Substitutions in a nanobody directed at the sporadic carbohydrate cluster protein

The target is the sporadic carbohydrate cluster protein of the LIC12192 family, from Pseudomonadota, or possibly one domain of it.

Target sequence: MVGFRGYVSSRPFFGQRAPQRVQNLVIRDYCKGNSLLYLLSAVEYIMHDCYAMLEKVLVELPEIDGIIFYSMFQLPVEKVKRQRIYSNVLKEGRSLHFALETLKIETERDISSIEDIWEVQQAVDYAPCLSDLAALLD

Starting nanobody, numbered sequentially along the chain: QVQLVESGGGLVQAGGSLRLSCAASGSIISTNVNGWYRQAPGKQRELVAAINQFGDIVYADSVKGRFTLSRDNAKNTVYLQMNSLKPEDTAVYYCNVYADRNYWGQGTQVTVSS

Modelled complex:
């Protein structure tokens, strides 16, 4: 087996959106920097909460070395759904990479670090910002 | 329906060179990932070098700087130039194309004597 399937999506995450060409360039650059062979990316449908293309890549895992997401935040928002994805990848003896964050999951130990970042990101979304707090204190 | 034919293997002394060729039936070289793998007796098959459709190339650490992978899309052929050969390079070398599935050649023996 040789090569990593890229995964890109046009859906925004946390207010960010990048054109698919930019996402593919970031993934390709990540591959070059890590001596990984970039396969063509799977492009997810723009429909809300659709992971049909990700499911196809999960079926491809026995034929490839792993998956490279443009960003870890293109994973499902639900922790249970993310855990299933991690389990599928690790069960096949493959790896999961996040090009923008320059992070990876190669072992179960790596999962906790990724999930800690998710927890921080979700707490930031629901916490008042400093400008909101400053206004209340005045 | 896809056939891959390797050639260029043989016996060579350490420090010598060989050039492997892999010719494919059909026009699948330019649009897919191509590579060379090798398998020594009693060992697992391992990646030697691979090239994607963008021309990006990866090499196994053990062959970096000694082996050069190239592709001729017009001839539907992939080449592996092997320089500074060592006895540990002795193996059967297989051509691979990953398209709709993995396609493998029958292999060509490379033997490097000390």
């Amino acid at each position: 087996m040789v090569g990593f399937r890229g995964y890109v999506s046009s859906r925004p995450f946390f207010g960010q959106r990048a054109p698919q060409r930019v996402q593919n360039l970031v993934i390709r650059d990540y591959c070059k920097g890590n001596s990984l062979l970039y396969l063509l990316s799977a492009v997810e449908y723009i429909m809300h909460d659709c992971y049909a293309m990700l499911e196809k890549v999960l079926v491809e895992l026995p034929e490839i070395d792993g998956i490279i997401f443009y960003s870890m935040f293109q994973l499902p928002v639900e922790k249970v759904k993310r855990q299933r994805i991690y389990s599928n990848v690790l069960k096949e003896g493959r790896s999961l990479h996040f090009a923008l964050e320059t992070l990876k999951i190669e072992t179960e130990r790596d999962i906790s670090s990724i999930e800690d970042i998710w927890e921080v990101q979700q707490a930031v979304d629901y916490a008042p910002c400093l400008s909101d707090l400053a206004a209340l204190l005045d | 329906q896809v056939q891959l034919v390797e050639s260029g293997g043989g016996l060579v002394q350490a420090g010598g060179s060989l050039r492997l060729s892999c010719a494919a039936s059909g026009s699948i070289i330019s649009t897919n990932v191509n590579g060379w793998y090798r398998q020594a007796p009693g060992k697992q098959r391992e990646l030697v070098a691979a090239i994607n459709q963008f021309g990006d190339i990866v090499y196994a650490d053990s062959v970096k700087g000694r082996f050069t992978l190239s592709r001729d899309n017009a001839k539907n052929t992939v080449y592996l130039q092997m320089n500074s050969l060592k006895p540990e390079d002795t193996a059967v070398y297989y051509c691979n194309v990953y398209a709709d599935r993995n396609y493998w050649g029958q292999g060509t023996q490379v033997t490097v004597s000390s």

All structures and effects on binding described here are computed, and none has been measured.

The first trial applies N52F + F54E to CDR2 of the starting design, the initial reference. N52 lies against target L37 and hydrogen bonds to the backbone of Y38, while F54 rests on target R28, Y38 and L40. The variant ranks lower and cannot be placed reliably on the target. Phenylalanine cannot make the side-chain hydrogen bond, and glutamate puts a charge on a partly hydrophobic patch, so either could be responsible.

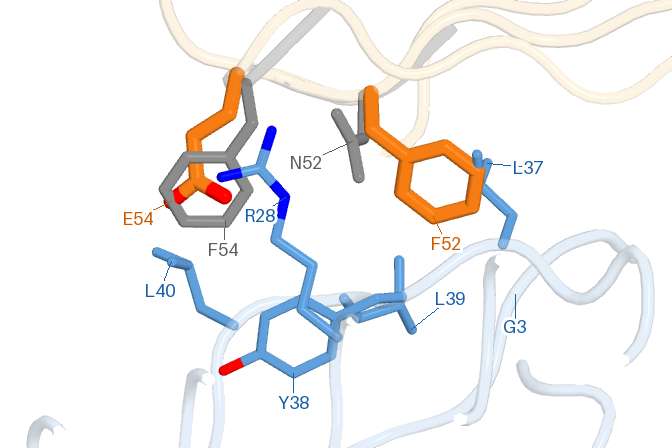
N52F + F54E laid onto the earlier pose near target R28 and L37 to L40, with old side chains gray, new ones orange and target residues blue. In every panel, a dashed line is a polar contact in that particular model; the text counts only contacts that most of the models share.

Trial 2, F54W + V58Y, enlarges F54 along with V58, which contacts the target loop at L36 and L37. The predicted effect is strongly negative, and the binding geometry is again uncertain. One or both rings may be too bulky for this surface.

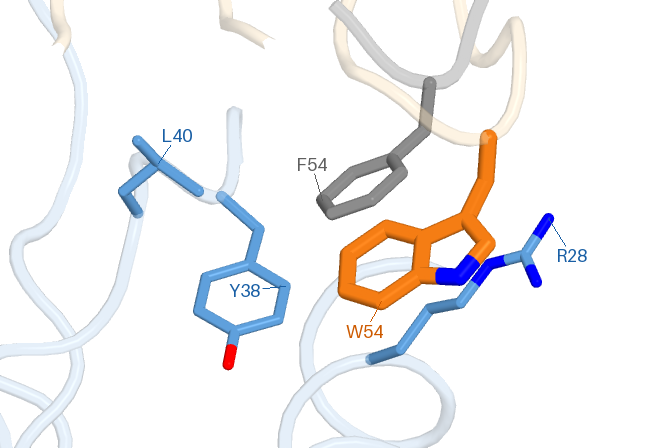
F54W with target R28, Y38 and L40.

Trial 3 is V33A + D100G. V33 in CDR1 sits against target L37 and L39, and D100 in CDR3 has no stable partner. The pair is expected to help and becomes the reference. A33 only grazes the leucines, G100 comes just within reach of target E60, and binder N102 gains a hydrogen bond to the backbone of target E63. Removing an acid near these glutamates may relieve repulsion, or alanine may allow a closer fit; the trial cannot separate the two.

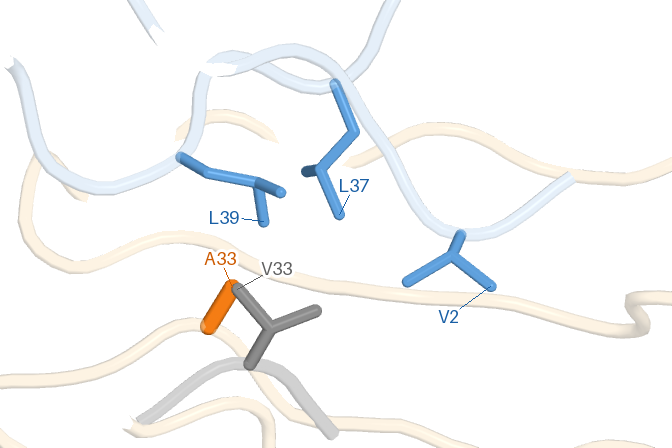
V33A with target V2, L37 and L39.

Trial 4 makes the single CDR1 substitution T31I, where threonine brushes target L40. This design ranks higher, and I31 is carried forward. The isoleucine has no steady contact with the target, so the contacts leave the gain unexplained.

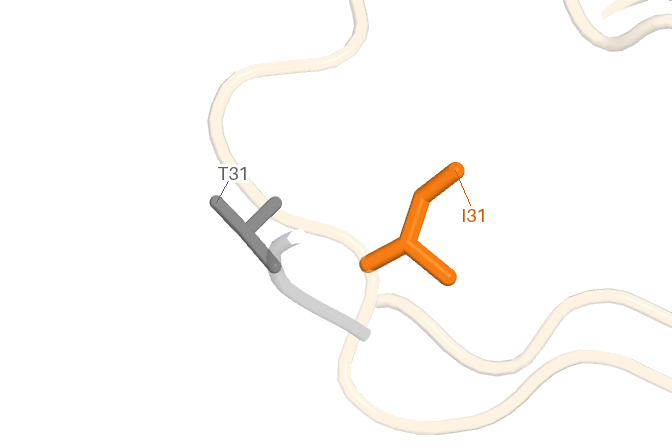
T31I, with the old binder laid onto the new pose and no target residue near enough to draw.

In trial 5, N96W replaces a CDR3 residue that lightly touches target V2. The ranking is essentially unchanged, and the reference stays. W96 lies against V2 and L37, binder Q53 and F54 meet target L40, and binder N32 bonds to the backbone of target L39, but N52 loses its contact with L37. A large ring evidently fits here without a net benefit.

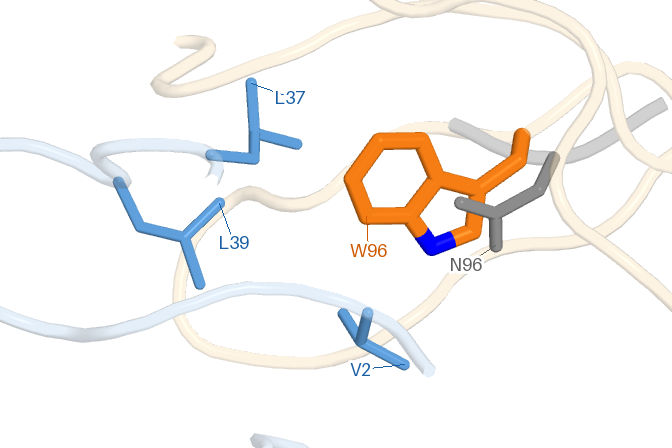
N96W with target V2, L37 and L39.

Trial 6 combines F54I + N96Q. In the reference, F54 contacts target R28 and Y38, and N96 skims V2. The variant is expected to be a stronger binder, and both substitutions are kept. I54 lies on R28 and L40, while Q96 remains marginal. Binder Q53 gains contact with L40, and Y98 with target E60 and E63, although binder D56 loses its salt bridge to target K32. A branched aliphatic side chain may fit between the arginine's stem and L40 better than a flat ring.

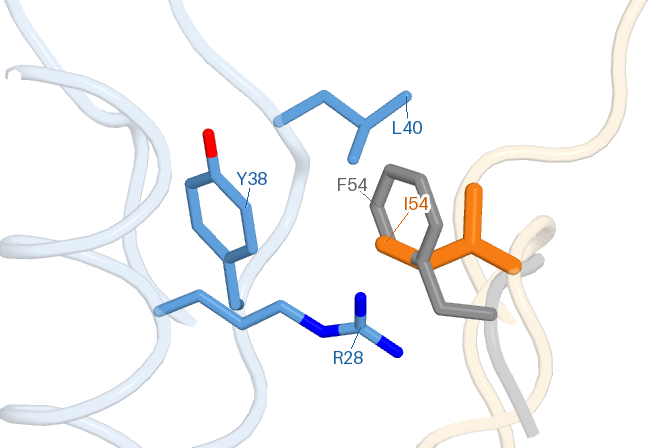
F54I with target R28, Y38 and L40.

Trial 7 introduces D56K + G100M. D56 in CDR2 forms a salt bridge with target R28, and G100 just reaches target E63. The pair is expected to hurt badly, and no dependable complex emerges. Lysine would turn an attraction to R28 into a repulsion, a plausible cause, though methionine may contribute.

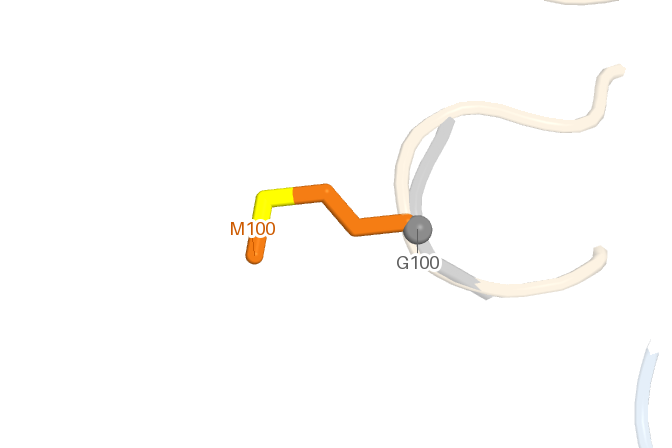
G100M laid onto the earlier pose, with no target residue near enough to draw.

Trial 8, Q96N, reverts the glutamine that grazes target V2. The predicted effect is neutral, so Q96 stays. N96 has no steady contact, and small gains around target L37 and L39 accompany small losses at S35, L37 and L40. Because this variant keeps I54 and holds its rank, the gain in trial 6 probably comes from F54I.

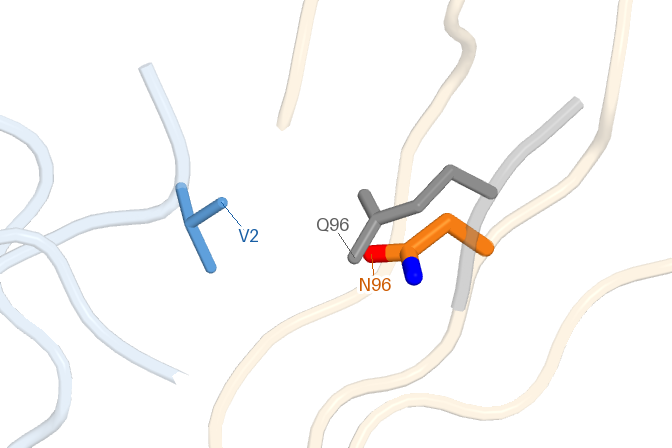
Q96N with target V2.

Trial 9 pairs A33L + Y98I. A33 lightly touches target V2, L37 and L39. Y98 in CDR3 spans target V2, L39, E60, E63 and I64 and hydrogen bonds to E60. The variant ranks far lower. It adopts a different pose, with L33 against target D116, I117 and V120, and I98 against S113 and I117. Loss of the ring, crowding at position 33, or both may disfavor the original site.

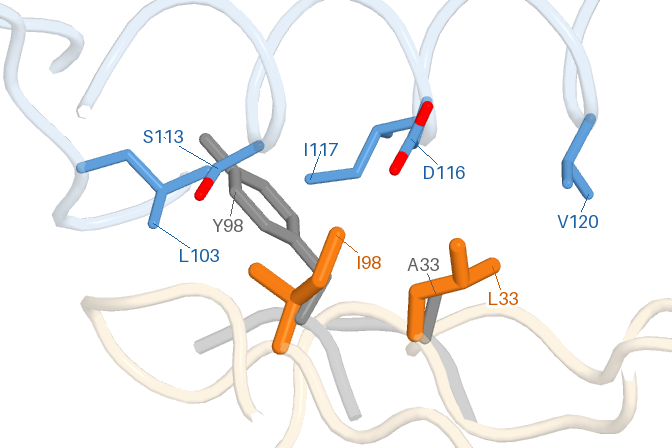
A33L + Y98I near target S113, D116, I117 and V120, with the old binder laid onto the new pose.

Trial 10 makes G100I + N102D in CDR3. G100 is at the edge of target E63, while N102 hydrogen bonds to both its side chain and its backbone. The predicted effect is negative. I100 finds no stable partner, and D102 places a negative charge beside E63, although binder N32 gains a hydrogen bond to target R5. Repulsion is a likely reason, but losing the flexible glycine could also matter.

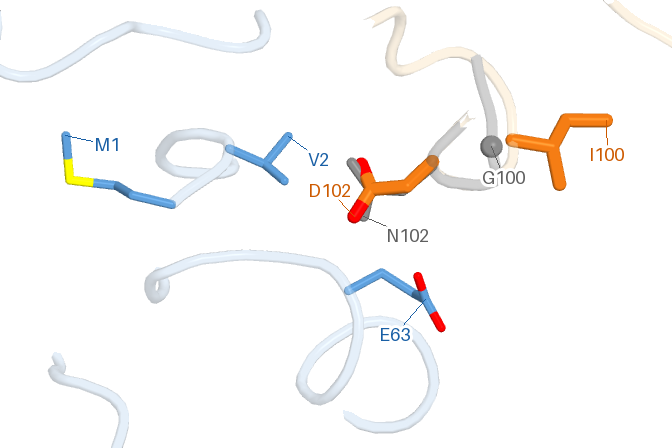
G100I + N102D with target M1, V2 and E63.

Trial 11, I54V + G100D, shortens the side chain resting on target R28 and L40 and restores the original aspartate in place of the glycine near E63. The result is expected to be a weaker binder. V54 retains only L40, D100 makes no steady contact, and binder V58 loses target L36. Valine may be too short to reach R28, and the acid may be unwelcome near the target's glutamates.

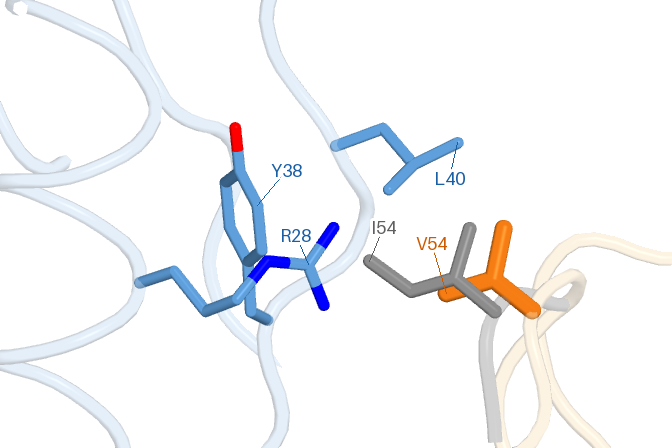
I54V with target R28, Y38 and L40.

Trial 12 tests N102S alone, replacing the amide that bonds to target E63. The variant ranks level with the reference and is not adopted. S102 only brushes V2 and E63, and binder N32 bonds to target R5. The hydrogen bonds to E63 thus appear dispensable, which suggests that their loss alone does not explain trial 10.

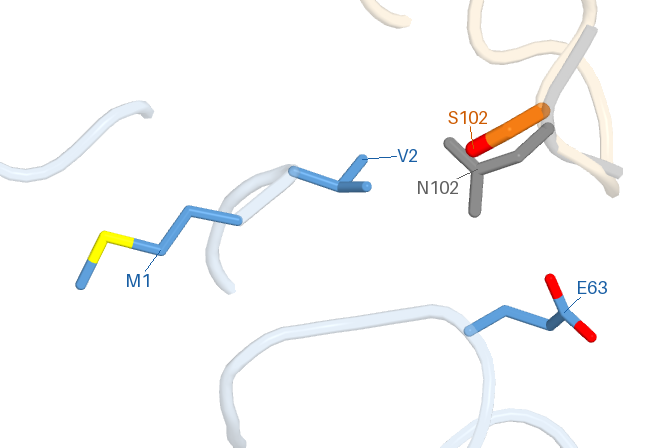
N102S with target M1, V2 and E63.

Trial 13 is the single substitution Y98V, at the tyrosine that reaches from target V2 and L39 to E60, E63 and I64. Here the predicted effect is large and negative. V98 keeps only L39, and binder N52 and V58 lose target L37 and L36, respectively. Gains elsewhere at target M1, R5 and L37 do not compensate. A small branched residue apparently cannot cover the surface the ring spans, which may also underlie trial 9.

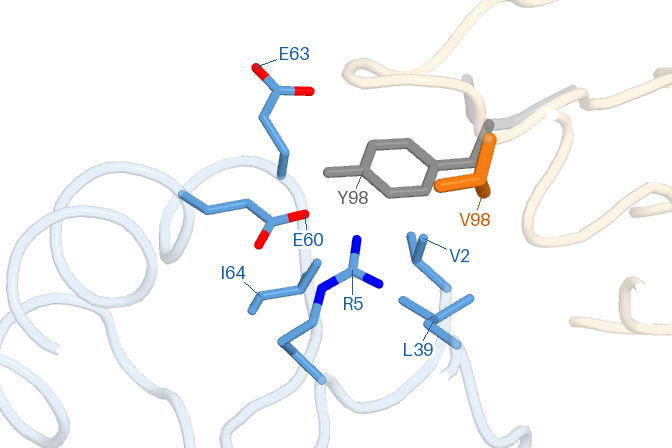
Y98V with target V2, R5, L39, E60, E63 and I64.

In trial 14, I54R + N102G replaces the isoleucine on target R28 and L40 and the asparagine bonded to E63. This combination is expected to hurt considerably. R54 still contacts R28 and L40 but sets one positive charge beside another, G102 scarcely reaches E63, and binder N52 loses target L37. Since serine is tolerated at 102, arginine is the likelier cause, though glycine is not tested alone.

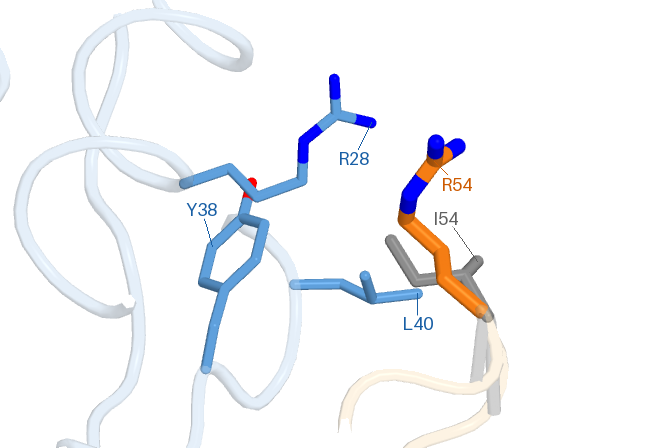
I54R with target R28, Y38 and L40.

Trial 15 applies V58L + Y98F. V58 lies along target S35, L36 and L37, and Y98 supplies both broad contact and the hydrogen bond to E60. Predicted binding is about the same, and the reference is retained. L58 keeps S35 and L37, while F98 keeps L39, E60 and I64 without the hydrogen bond. Set beside Y98V, this suggests that the ring matters more than its hydroxyl.

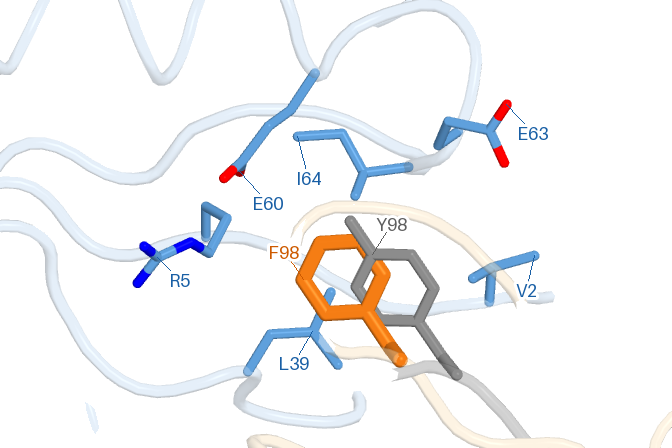
Y98F with target V2, R5, L39, E60, E63 and I64.

Trial 16, I54F + D56W, changes both residues that engage target R28, one by packing and the other by a salt bridge. The design ranks much lower. F54 contacts only Y38, W56 lies against R28 and K32 without an opposing charge, and binder V58 loses target L36. Undoing F54I probably accounts for part of the drop, with the lost salt bridge or the bulk of tryptophan adding to it.

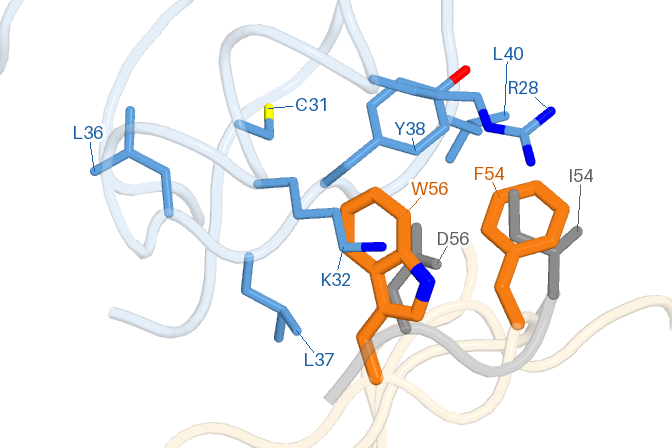
I54F + D56W with target R28, K32, Y38 and L40.

Trial 17 makes I51V + N52Y in CDR2. I51 grazes target L37, while N52 contacts L37 and bonds to the backbone of Y38. The variant is expected to be a much weaker binder. V51 has no steady contact, and Y52 lies on L37 and L39 and bonds to the backbone of V2 instead. Binder D56 loses its salt bridge, and V58 loses target S35 and L36. The ring may displace CDR2, consistent with trial 1, although neither trial changes position 52 alone.

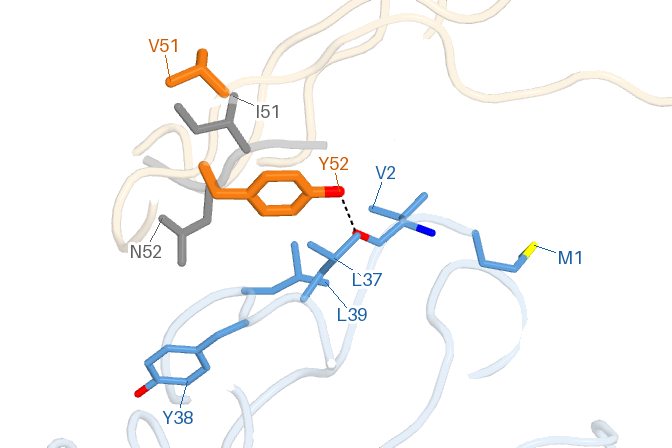
I51V + N52Y with target M1, V2, L37, Y38 and L39.

The best design overall is the reference established in trial 6, carrying T31I + V33A + F54I + N96Q + D100G. It ranks far higher than the starting design, and its interface is predicted with confidence.

Final sequence: QVQLVESGGGLVQAGGSLRLSCAASGSIISINANGWYRQAPGKQRELVAAINQIGDIVYADSVKGRFTLSRDNAKNTVYLQMNSLKPEDTAVYYCQVYAGRNYWGQGTQVTVSS

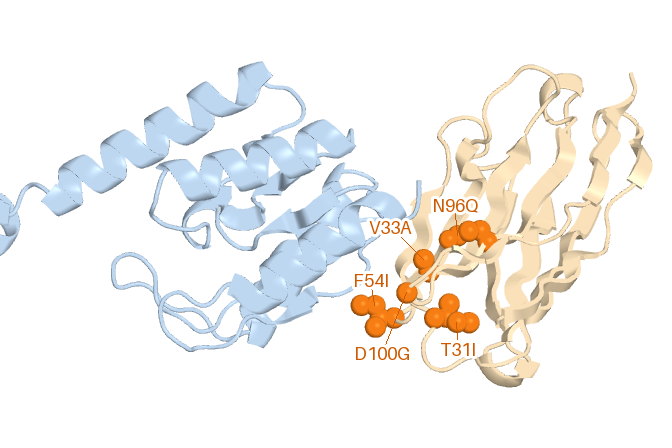
The whole final complex, with the target pale blue, the binder pale orange and side chains that differ from the start as orange spheres.

Against this target, the predictions favor an interface carried by CDR2 and an aromatic residue at CDR3 position 98. Tyrosine there covers target L39, E60 and I64, and phenylalanine appears to serve about as well. In CDR2 they favor a compact amide at 52 for the backbone of target Y38, isoleucine at 54 between R28 and L40, an acid at 56 facing R28, and valine or leucine at 58 along the S35 to L37 loop. Binder Q53 adds contact with target L40, and framework Y37 bonds to the backbone of target M1, but neither is varied.

Isoleucine at binder position 31 is favored for reasons the contacts do not reveal, while alanine at 33 and glycine at 100 are supported as a pair. Position 96 accepts asparagine, glutamine or tryptophan, and 102 accepts asparagine or serine. The clearest thing to avoid is a small branched residue at 98. On the less direct evidence of paired substitutions, the predictions also disfavor positive charge near target R28, negative charge near E60 and E63, and bulky rings across binder positions 52, 54, 56 and 58.